User: The target is a DNA-binding protein from the Bacillus cereus group.

Target sequence: MNIQLEPSDIDVIVETIVGKLYEKLAPQMVELIGDLMQPDELLDKQRVYKEVFNCTATTFEDLYYSRPDFPVFDPGVRPDGSKAKLRFSRKAIEKWIAENGKTRSELF

Starting antibody Fv, numbered sequentially along its heavy (H:) and light (L:) chains: VH: QVQLQQSGAELSKPGASVKMSCKASGYTSDSQYNHWIKQRPGQGLEWIGYILIYYGDTEYNQNFKDKATLTADKSSSTAYMELSSLTSEDSAVYYCARLRVLDNYWGQGTTLTVSS VL: DIQLTQSPSSLAVSAGDNVTMSCKSSQSVFDILKNVNVLAWYQQKPGQSPKLLIYWASNRHSGVPDRFTGSGSGTDFTLTISRVQVEDLAIYYCHQSATGETFGGGTKLEIK

A model of the two together, with the target as the first chain:
Amino acid sequence: MNIQLEPSDIDVIVETIVGKLYEKLAPQMVELIGDLMQPDELLDKQRVYKEVFNCTATTFEDLYYSRPDFPVFDPGVRPDGSKAKLRFSRKAIEKWIAENGKTRSELF
Amino acid sequence: QVQLQQSGAELSKPGASVKMSCKASGYTSDSQYNHWIKQRPGQGLEWIGYILIYYGDTEYNQNFKDKATLTADKSSSTAYMELSSLTSEDSAVYYCARLRVLDNYWGQGTTLTVSS
Amino acid sequence: DIQLTQSPSSLAVSAGDNVTMSCKSSQSVFDILKNVNVLAWYQQKPGQSPKLLIYWASNRHSGVPDRFTGSGSGTDFTLTISRVQVEDLAIYYCHQSATGETFGGGTKLEIK
Repeated sequence: MNIQLEPSDIDVIVETIVGKLYEKLAPQMVELIGDLMQPDELLDKQRVYKEVFNCTATTFEDLYYSRPDFPVFDPGVRPDGSKAKLRFSRKAIEKWIAENGKTRSELF
Repeated sequence: QVQLQQSGAELSKPGASVKMSCKASGYTSDSQYNHWIKQRPGQGLEWIGYILIYYGDTEYNQNFKDKATLTADKSSSTAYMELSSLTSEDSAVYYCARLRVLDNYWGQGTTLTVSS
Repeated sequence: DIQLTQSPSSLAVSAGDNVTMSCKSSQSVFDILKNVNVLAWYQQKPGQSPKLLIYWASNRHSGVPDRFTGSGSGTDFTLTISRVQVEDLAIYYCHQSATGETFGGGTKLEIK
């Protein structure tokens, strides 16, 4: 007896597998989906040092922005030849902080 | 080598306004913060605020928010500070400066005298 | 608002002496992400603009003689000048950039 799968049978099998995977991974998946669904923000430089680093422009420039790997989005030059302001992804900066943070053992 | 050249001494009367300048030479960058610092005779240094010359972004010390107005002309790399409603308390030397570790330069200062 | 209190307000020494001056902040100037104290020392000679001597509490700025030594952490900081020379006659200011931009009241160094 050959079992033939209708296109609707394939859809049901896929939906069942996805449902079971979701139930087994739900805690991690709910957290991950929540993070992916949060909108990113493009910040100007003042908001970066005030809201993300809680520091001054001087300290931000000296300690963080000076690093060549600091995440920045450069919109480039406007049609009138003026340079557009740099923008900063909040999510990219938060990832950068996590990757460049020191552990407690590195502090001691 | 970057140099900050400030405008000359000012003599003003109470209630007037004055505008002084700070011109950068040596190079121009869109990331240059021009800070202003006040020093009264025989007293310490007090930060007024900064302007980002290329974009015009500013930040002020709250104590100077109603006293000082910072502007800039990016084509000439020149920052300006206007002080309004002058009193004798505004008599001081005013410095413009770059405060970063790798870009720490001070102008020669502009002396303002407010005589009643 | 971080306040910086310098002491003494003035001192007079002979050339060749060692001197120590203090800067105390009203709250920590420590940046935990970079593990540095955001505190600087400036020298202002008579009739001149301030000049950066020490940054991040203990690093000498380019061209500063090694007789200038910065130390301290948290809220208590010290500038030491060994074998003081006549050219060291100045007012010395501490400065913090952790929260706002704040200068201390200064310590005037006179050479007898």

Advisor: However plausible they seem, all the structures and binding effects here are predicted rather than measured.

User: The first trial is L:E101->L, in CDR-L3, where the glutamate hydrogen-bonds to the target's T58. Verdict?

Advisor: Detrimental, by prediction. Leucine only grazes T56 and T58 and cannot hydrogen-bond through its side chain. The T58 hydroxyl probably needs a polar partner.

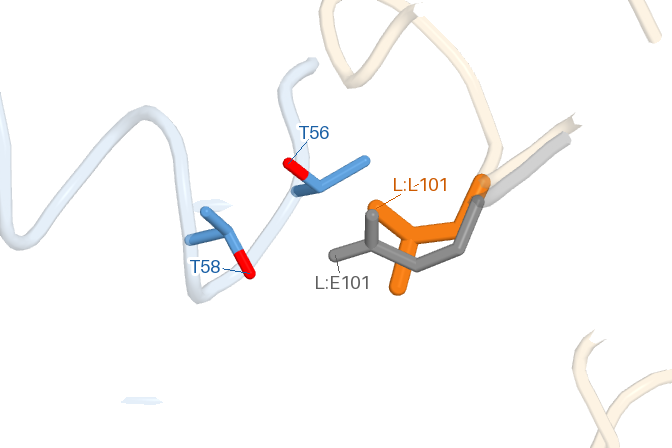
L:E101->L beside T56 and T58, with the old side chain gray, the new one orange and target residues blue. Throughout, dashed lines are the polar contacts of just the one model drawn; the description keeps to bonds found in a majority of the models.

User: H:L99 in CDR-H3 just brushes T58. Could H:L99->Q weaken the interaction?

Advisor: Yes, it likely does. Glutamine skims T58 and D62 without bonding to either. Elsewhere, H:Y33 gains a hydrogen bond to E61 and L:S97 loses one to T56. These contacts don't clearly explain the drop.

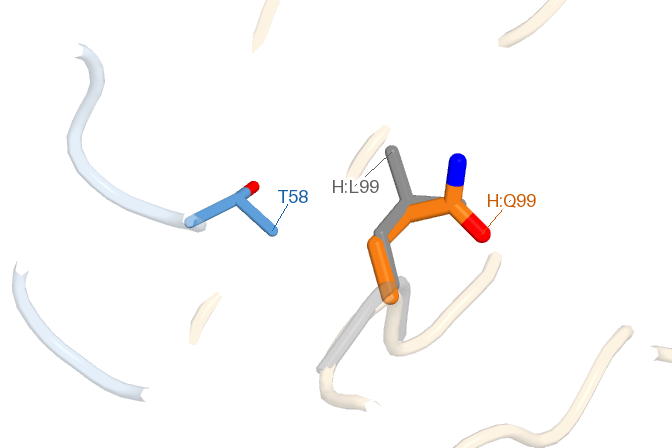
H:L99->Q shown with T58.

User: I'm thinking about H:S31->D + H:V101->I + L:D31->F. H:S31 in CDR-H1 hardly reaches K45 and Y65. H:V101 in CDR-H3 rests on D62 and bonds to it through the backbone. L:D31 in CDR-L1 lies against L63 and hydrogen-bonds to Y64. Worth it?

Advisor: Probably, yes. A gain in binding is predicted, so all three carry forward. H:D31 forms a salt bridge with K45, H:I101 keeps valine's contacts, and L:F31 gives up the Y64 bond but lies across C55, T59 and L63. Charge pairing and an aromatic ring on a largely nonpolar patch could both help, but the credit can't be divided.

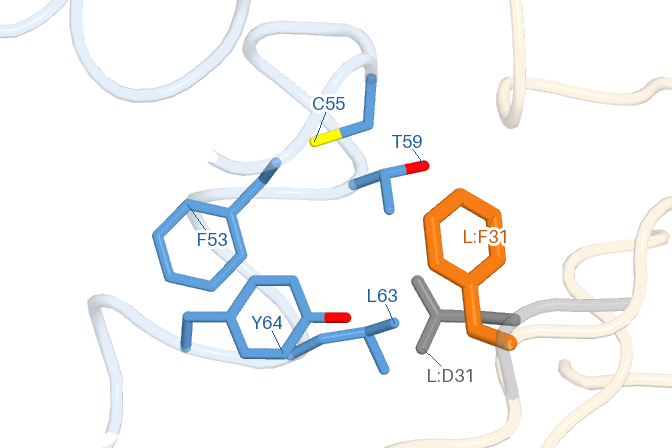
L:D31->F among F53, C55, T59, L63 and Y64.

User: L:G100 in CDR-L3 has only glancing contact with T56. Imagine the best design so far with just L:G100->D. How would its affinity compare?

Advisor: Predicted affinity is higher, and the mutation is kept. Aspartate is also only marginally in contact with T56, but neighbouring L:E101 now settles against that residue. Replacing a flexible glycine may steady the loop, though the contacts say little.

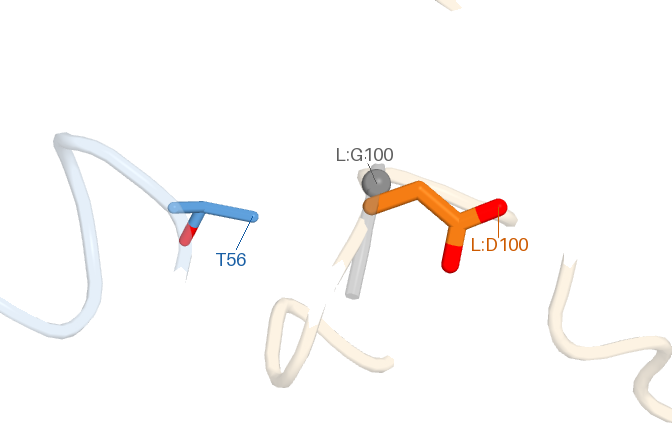
L:G100->D next to T56.

User: L:S97 in CDR-L3 bonds to T56 and T59 through its backbone, to T59 through its hydroxyl, and rests on T58. Predict the effect of L:S97->D on complex formation.

Advisor: It is predicted to be disfavoured. The backbone bonds and T58 contact remain, while the side-chain bond moves from T59 to T56. Holding a charge among these neutral threonines may cost more in lost hydration than it repays.

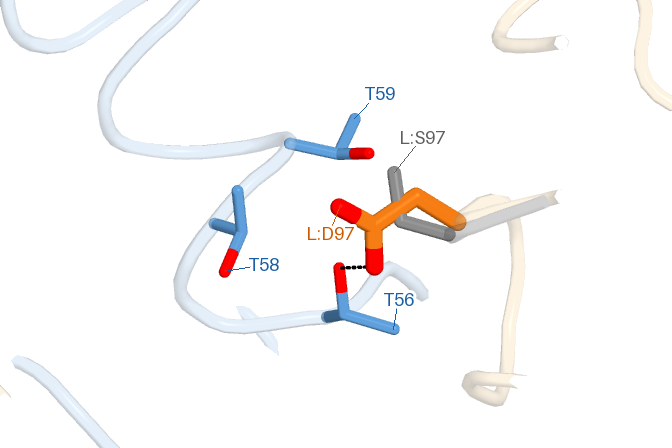
L:S97->D with T56, T58 and T59.

User: H:D57 in CDR-H2 forms a salt bridge with K85, L:F31 covers C55, T59 and L63, and L:T99 in CDR-L3 leans on N54. Does H:D57->Q + L:F31->L + L:T99->S bind less well than the best design so far?

Advisor: Yes, less well in the prediction. H:Q57 touches Q46 and hydrogen-bonds to K85, but the charge pairing is gone. L:L31 and L:S99 make only faint contacts, and L:A98 loses its backbone bond to T56. Any of these losses could contribute.

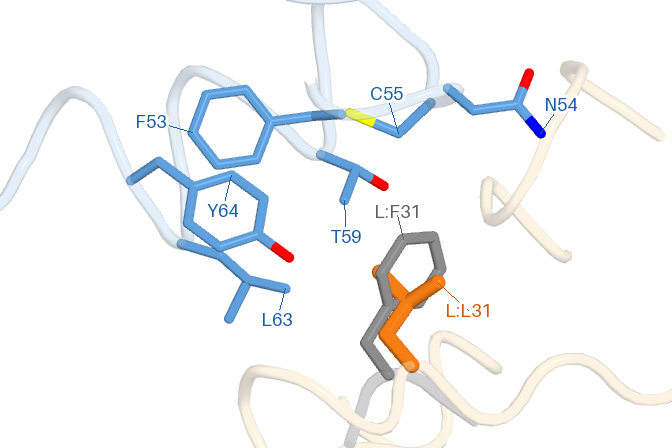
L:F31->L with F53, N54, C55, T59, L63 and Y64.

User: Next is H:Y55->E + H:R100->H + H:I101->Y. H:Y55 in CDR-H2 lies on A84 and K85 and bonds to the A84 backbone. H:R100 in CDR-H3 touches E61 and pairs with D62, which H:I101 also contacts. Verdict?

Advisor: Detrimental, as modelled. H:E55 retains only contact with K85, H:H100 touches E61 and D62 without a salt bridge, and H:Y101 behaves like isoleucine. H:D31 also loses its bridge to K45. Releasing A84 is one plausible cost, but no mutation is isolated.

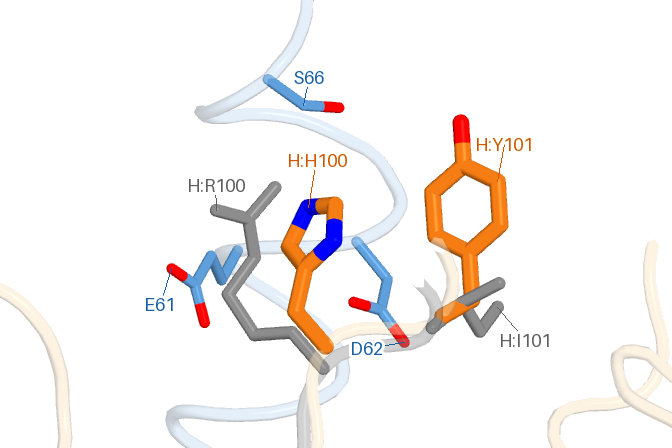
H:R100->H + H:I101->Y near E61, D62 and S66.

User: Could L:T99->I weaken the interaction? The threonine sits against N54.

Advisor: Unlikely; predicted binding stays similar, and threonine remains. Isoleucine only skims N54, C55 and T56, suggesting that close contact with N54 adds little.

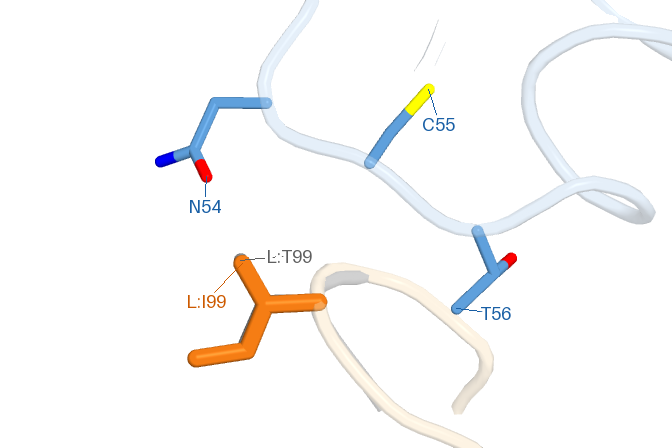
L:T99->I beside N54, C55 and T56.

User: L:E101 now rests on T56 as well as bonding to T58. Is L:E101->Y worth it?

Advisor: Not for binding; no change is expected, so glutamate stays. Tyrosine contacts both threonines and hydrogen-bonds to T58's side chain and backbone, while a few contacts elsewhere slip. Together with the leucine result, this suggests that hydrogen bonding matters here more than charge.

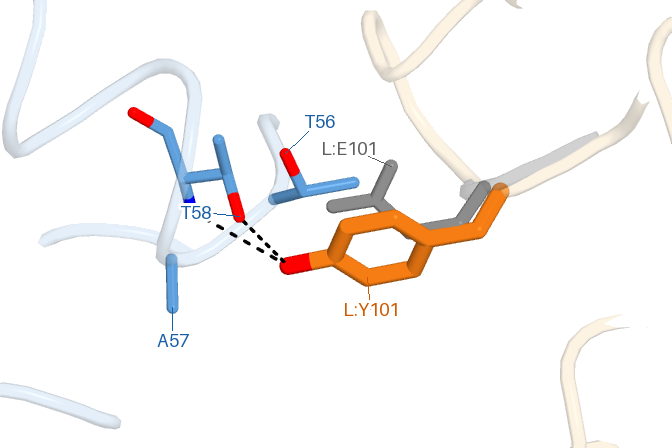
L:E101->Y with T56, A57 and T58.

User: Imagine only H:R100->N, replacing the arginine that touches E61 and forms a salt bridge with D62. How would affinity compare?

Advisor: Roughly unchanged by prediction, so arginine stays. Asparagine lies against D62 and hydrogen-bonds to it and to the T58 backbone. Neutral bonds can apparently stand in for the salt bridge.

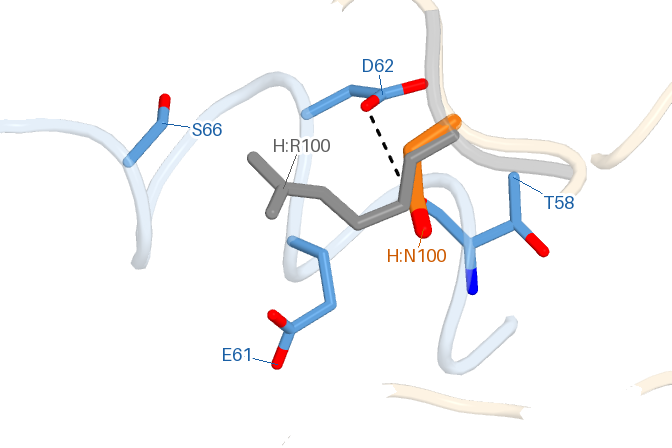
H:R100->N among T58, E61, D62 and S66.

User: H:Y50 in CDR-H2 hydrogen-bonds to Q46 and Y49 and rests on A57. Predict the effect of H:Y50->R on complex formation.

Advisor: The modelled complex is less favoured. Arginine keeps those hydrogen bonds but leaves A57, and H:T58 loses its backbone bond to Q46. The rigid, neutral ring probably fits this spot better than a flexible, charged chain.

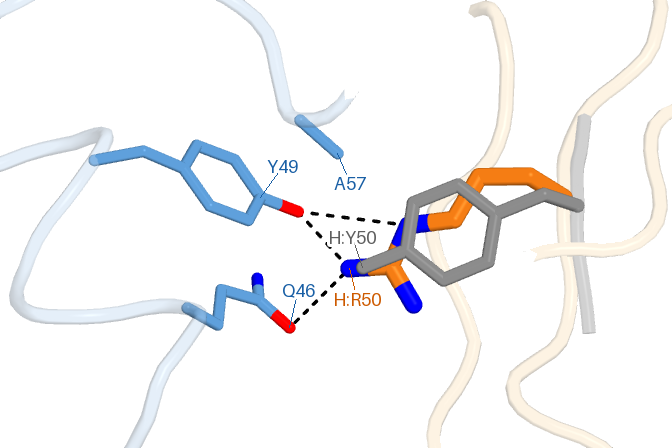
H:Y50->R with Q46, Y49 and A57.

User: H:D57 has its salt bridge with K85. Does H:D57->W bind less well than the best design so far?

Advisor: Yes, far less well in the prediction. Tryptophan presses against D44, K45 and K85 but cannot pair with a charge. H:Y55 also lets go of A84, and H:E59 loses a salt bridge with K50. The bulky ring seems to disturb the surrounding loop contacts as well.

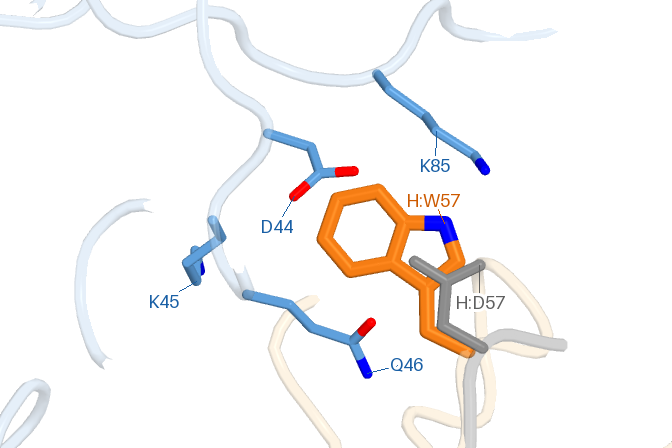
H:D57->W among D44, K45, Q46 and K85.

User: H:Y33 in CDR-H1 lies against A57 and E61. Verdict on H:Y33->I?

Advisor: Predicted to be detrimental. Isoleucine touches the same residues, and some contacts appear elsewhere, but H:Y50 loses its bonds to Q46 and Y49, and H:D30 its salt bridge with K83. The tyrosine may help position its neighbours.

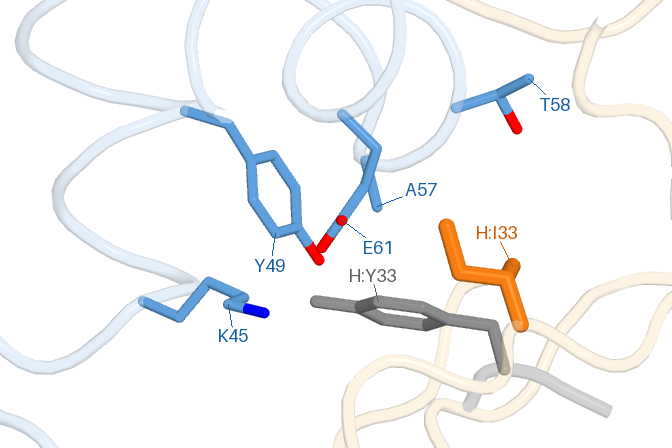
H:Y33->I with K45, Y49, A57, T58 and E61.

User: H:D31 currently pairs with K45 and hydrogen-bonds to Y65. Could H:D31->Y weaken the interaction?

Advisor: Unlikely; it is predicted to strengthen it, and it carries forward. Tyrosine lies against K45 and L86 and hydrogen-bonds to the L86 backbone. Covering the nonpolar parts of these side chains while anchoring the hydroxyl seems to outweigh the aspartate's bonds and the H:E59 bridge to K50, which also disappears.

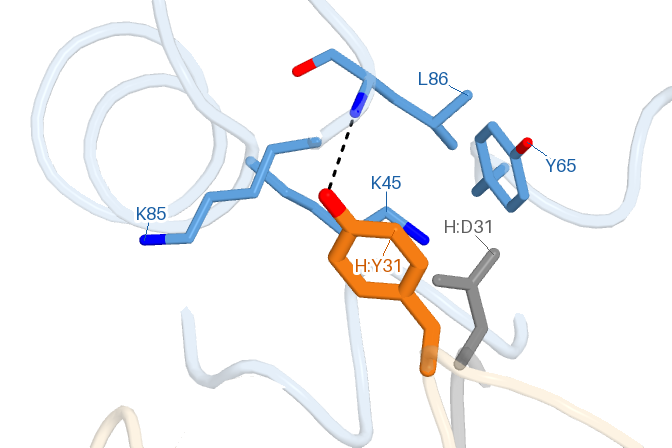
H:D31->Y with K45, Y65, K85 and L86.

User: I'm considering H:E59->R in CDR-H2, where the glutamate hydrogen-bonds to Y49. Worth it?

Advisor: Probably not; binding is predicted to fall. Arginine drops the Y49 bond and sits against K50, where the like charges probably repel. H:Y50 and H:T58 also lose their bonds to Q46.

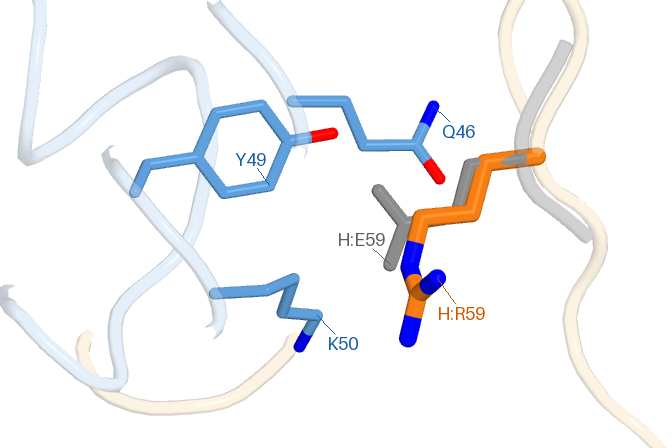
H:E59->R near Q46, Y49 and K50.

User: H:I101 rests on D62 and bonds to it through the backbone. With only H:I101->R, how would affinity compare?

Advisor: Predicted affinity is comparable, so isoleucine stays. Arginine makes the same contacts and forms no salt bridge. Valine and tyrosine also make that backbone bond, so side-chain identity appears secondary here.

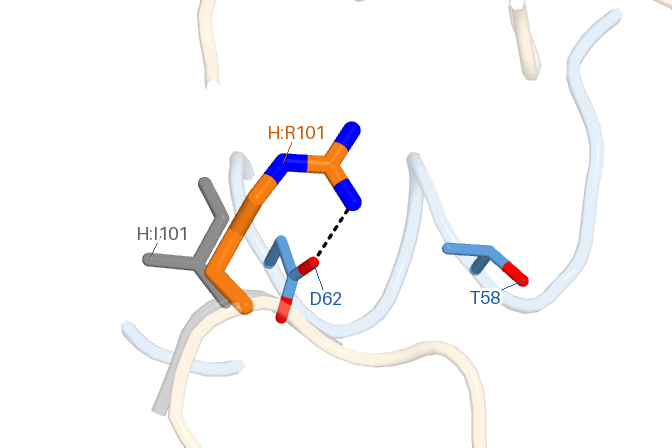
H:I101->R with T58 and D62.

User: H:Y55 holds A84 and K85, H:E59 bonds to Y49, and L:F31 now covers C55, T59, L63 and Y64. Predict the effect of H:Y55->Q + H:E59->D + L:F31->P on complex formation.

Advisor: It is predicted to be disfavoured. H:D59 keeps the Y49 bond and adds a salt bridge with K50, but H:Q55 scarcely reaches K85 and L:P31 covers only T59 and L63. H:Y54 also loses its hold on K83. Removing the aromatic rings plausibly outweighs the new bridge, though the effects can't be separated.

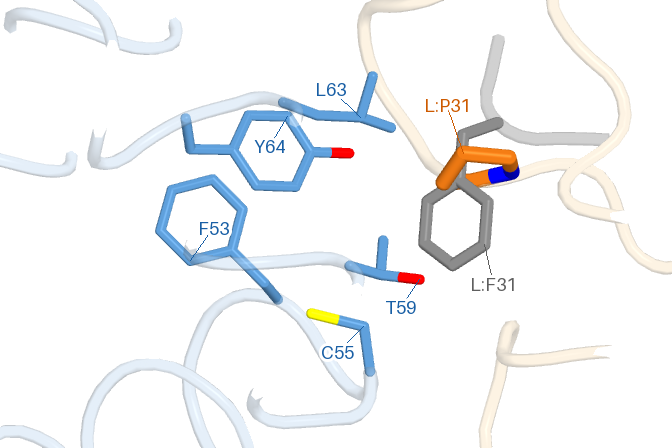
L:F31->P with F53, C55, T59, L63 and Y64.

User: Which design is best overall, and what does this target want from a binder?

Advisor: The best carries H:S31->Y + H:V101->I + L:D31->F + L:G100->D. It is predicted to bind far better than the start, with a confidently modelled interface.

Final sequence: VH: QVQLQQSGAELSKPGASVKMSCKASGYTSDYQYNHWIKQRPGQGLEWIGYILIYYGDTEYNQNFKDKATLTADKSSSTAYMELSSLTSEDSAVYYCARLRILDNYWGQGTTLTVSS VL: DIQLTQSPSSLAVSAGDNVTMSCKSSQSVFFILKNVNVLAWYQQKPGQSPKLLIYWASNRHSGVPDRFTGSGSGTDFTLTISRVQVEDLAIYYCHQSATDETFGGGTKLEIK

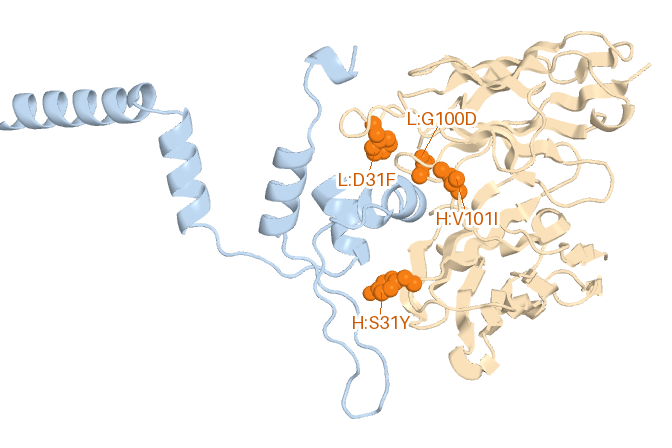
The whole final complex, with the target pale blue, the binder pale orange and side chains that differ from the start as orange spheres.

The predictions favor tyrosines at H:31 against K45 and L86, at H:33 against A57 and E61, and at H:50 bonding to Q46 and Y49. H:Y54 and H:Y55 hold the K83 to K85 loop, and L:F31 covers the patch around L63, although H:Y55 and L:F31 are supported only by combined mutations and H:Y54 is untested.

They also favor acidic residues at H:57, facing K85, and H:59, near Y49 and K50. Along T56 to T59, the preferred residues are a small, neutral serine at L:97, aspartate over glycine at L:100, and a hydrogen-bonding side chain at L:101. H:100 can meet D62 with arginine or asparagine, while H:101 and L:99 tolerate some variation.

The changes to avoid, on these predictions, are above all tryptophan at H:57, then arginine at H:50 or H:59, isoleucine at H:33, glutamine at H:99, aspartate at L:97 and leucine at L:101.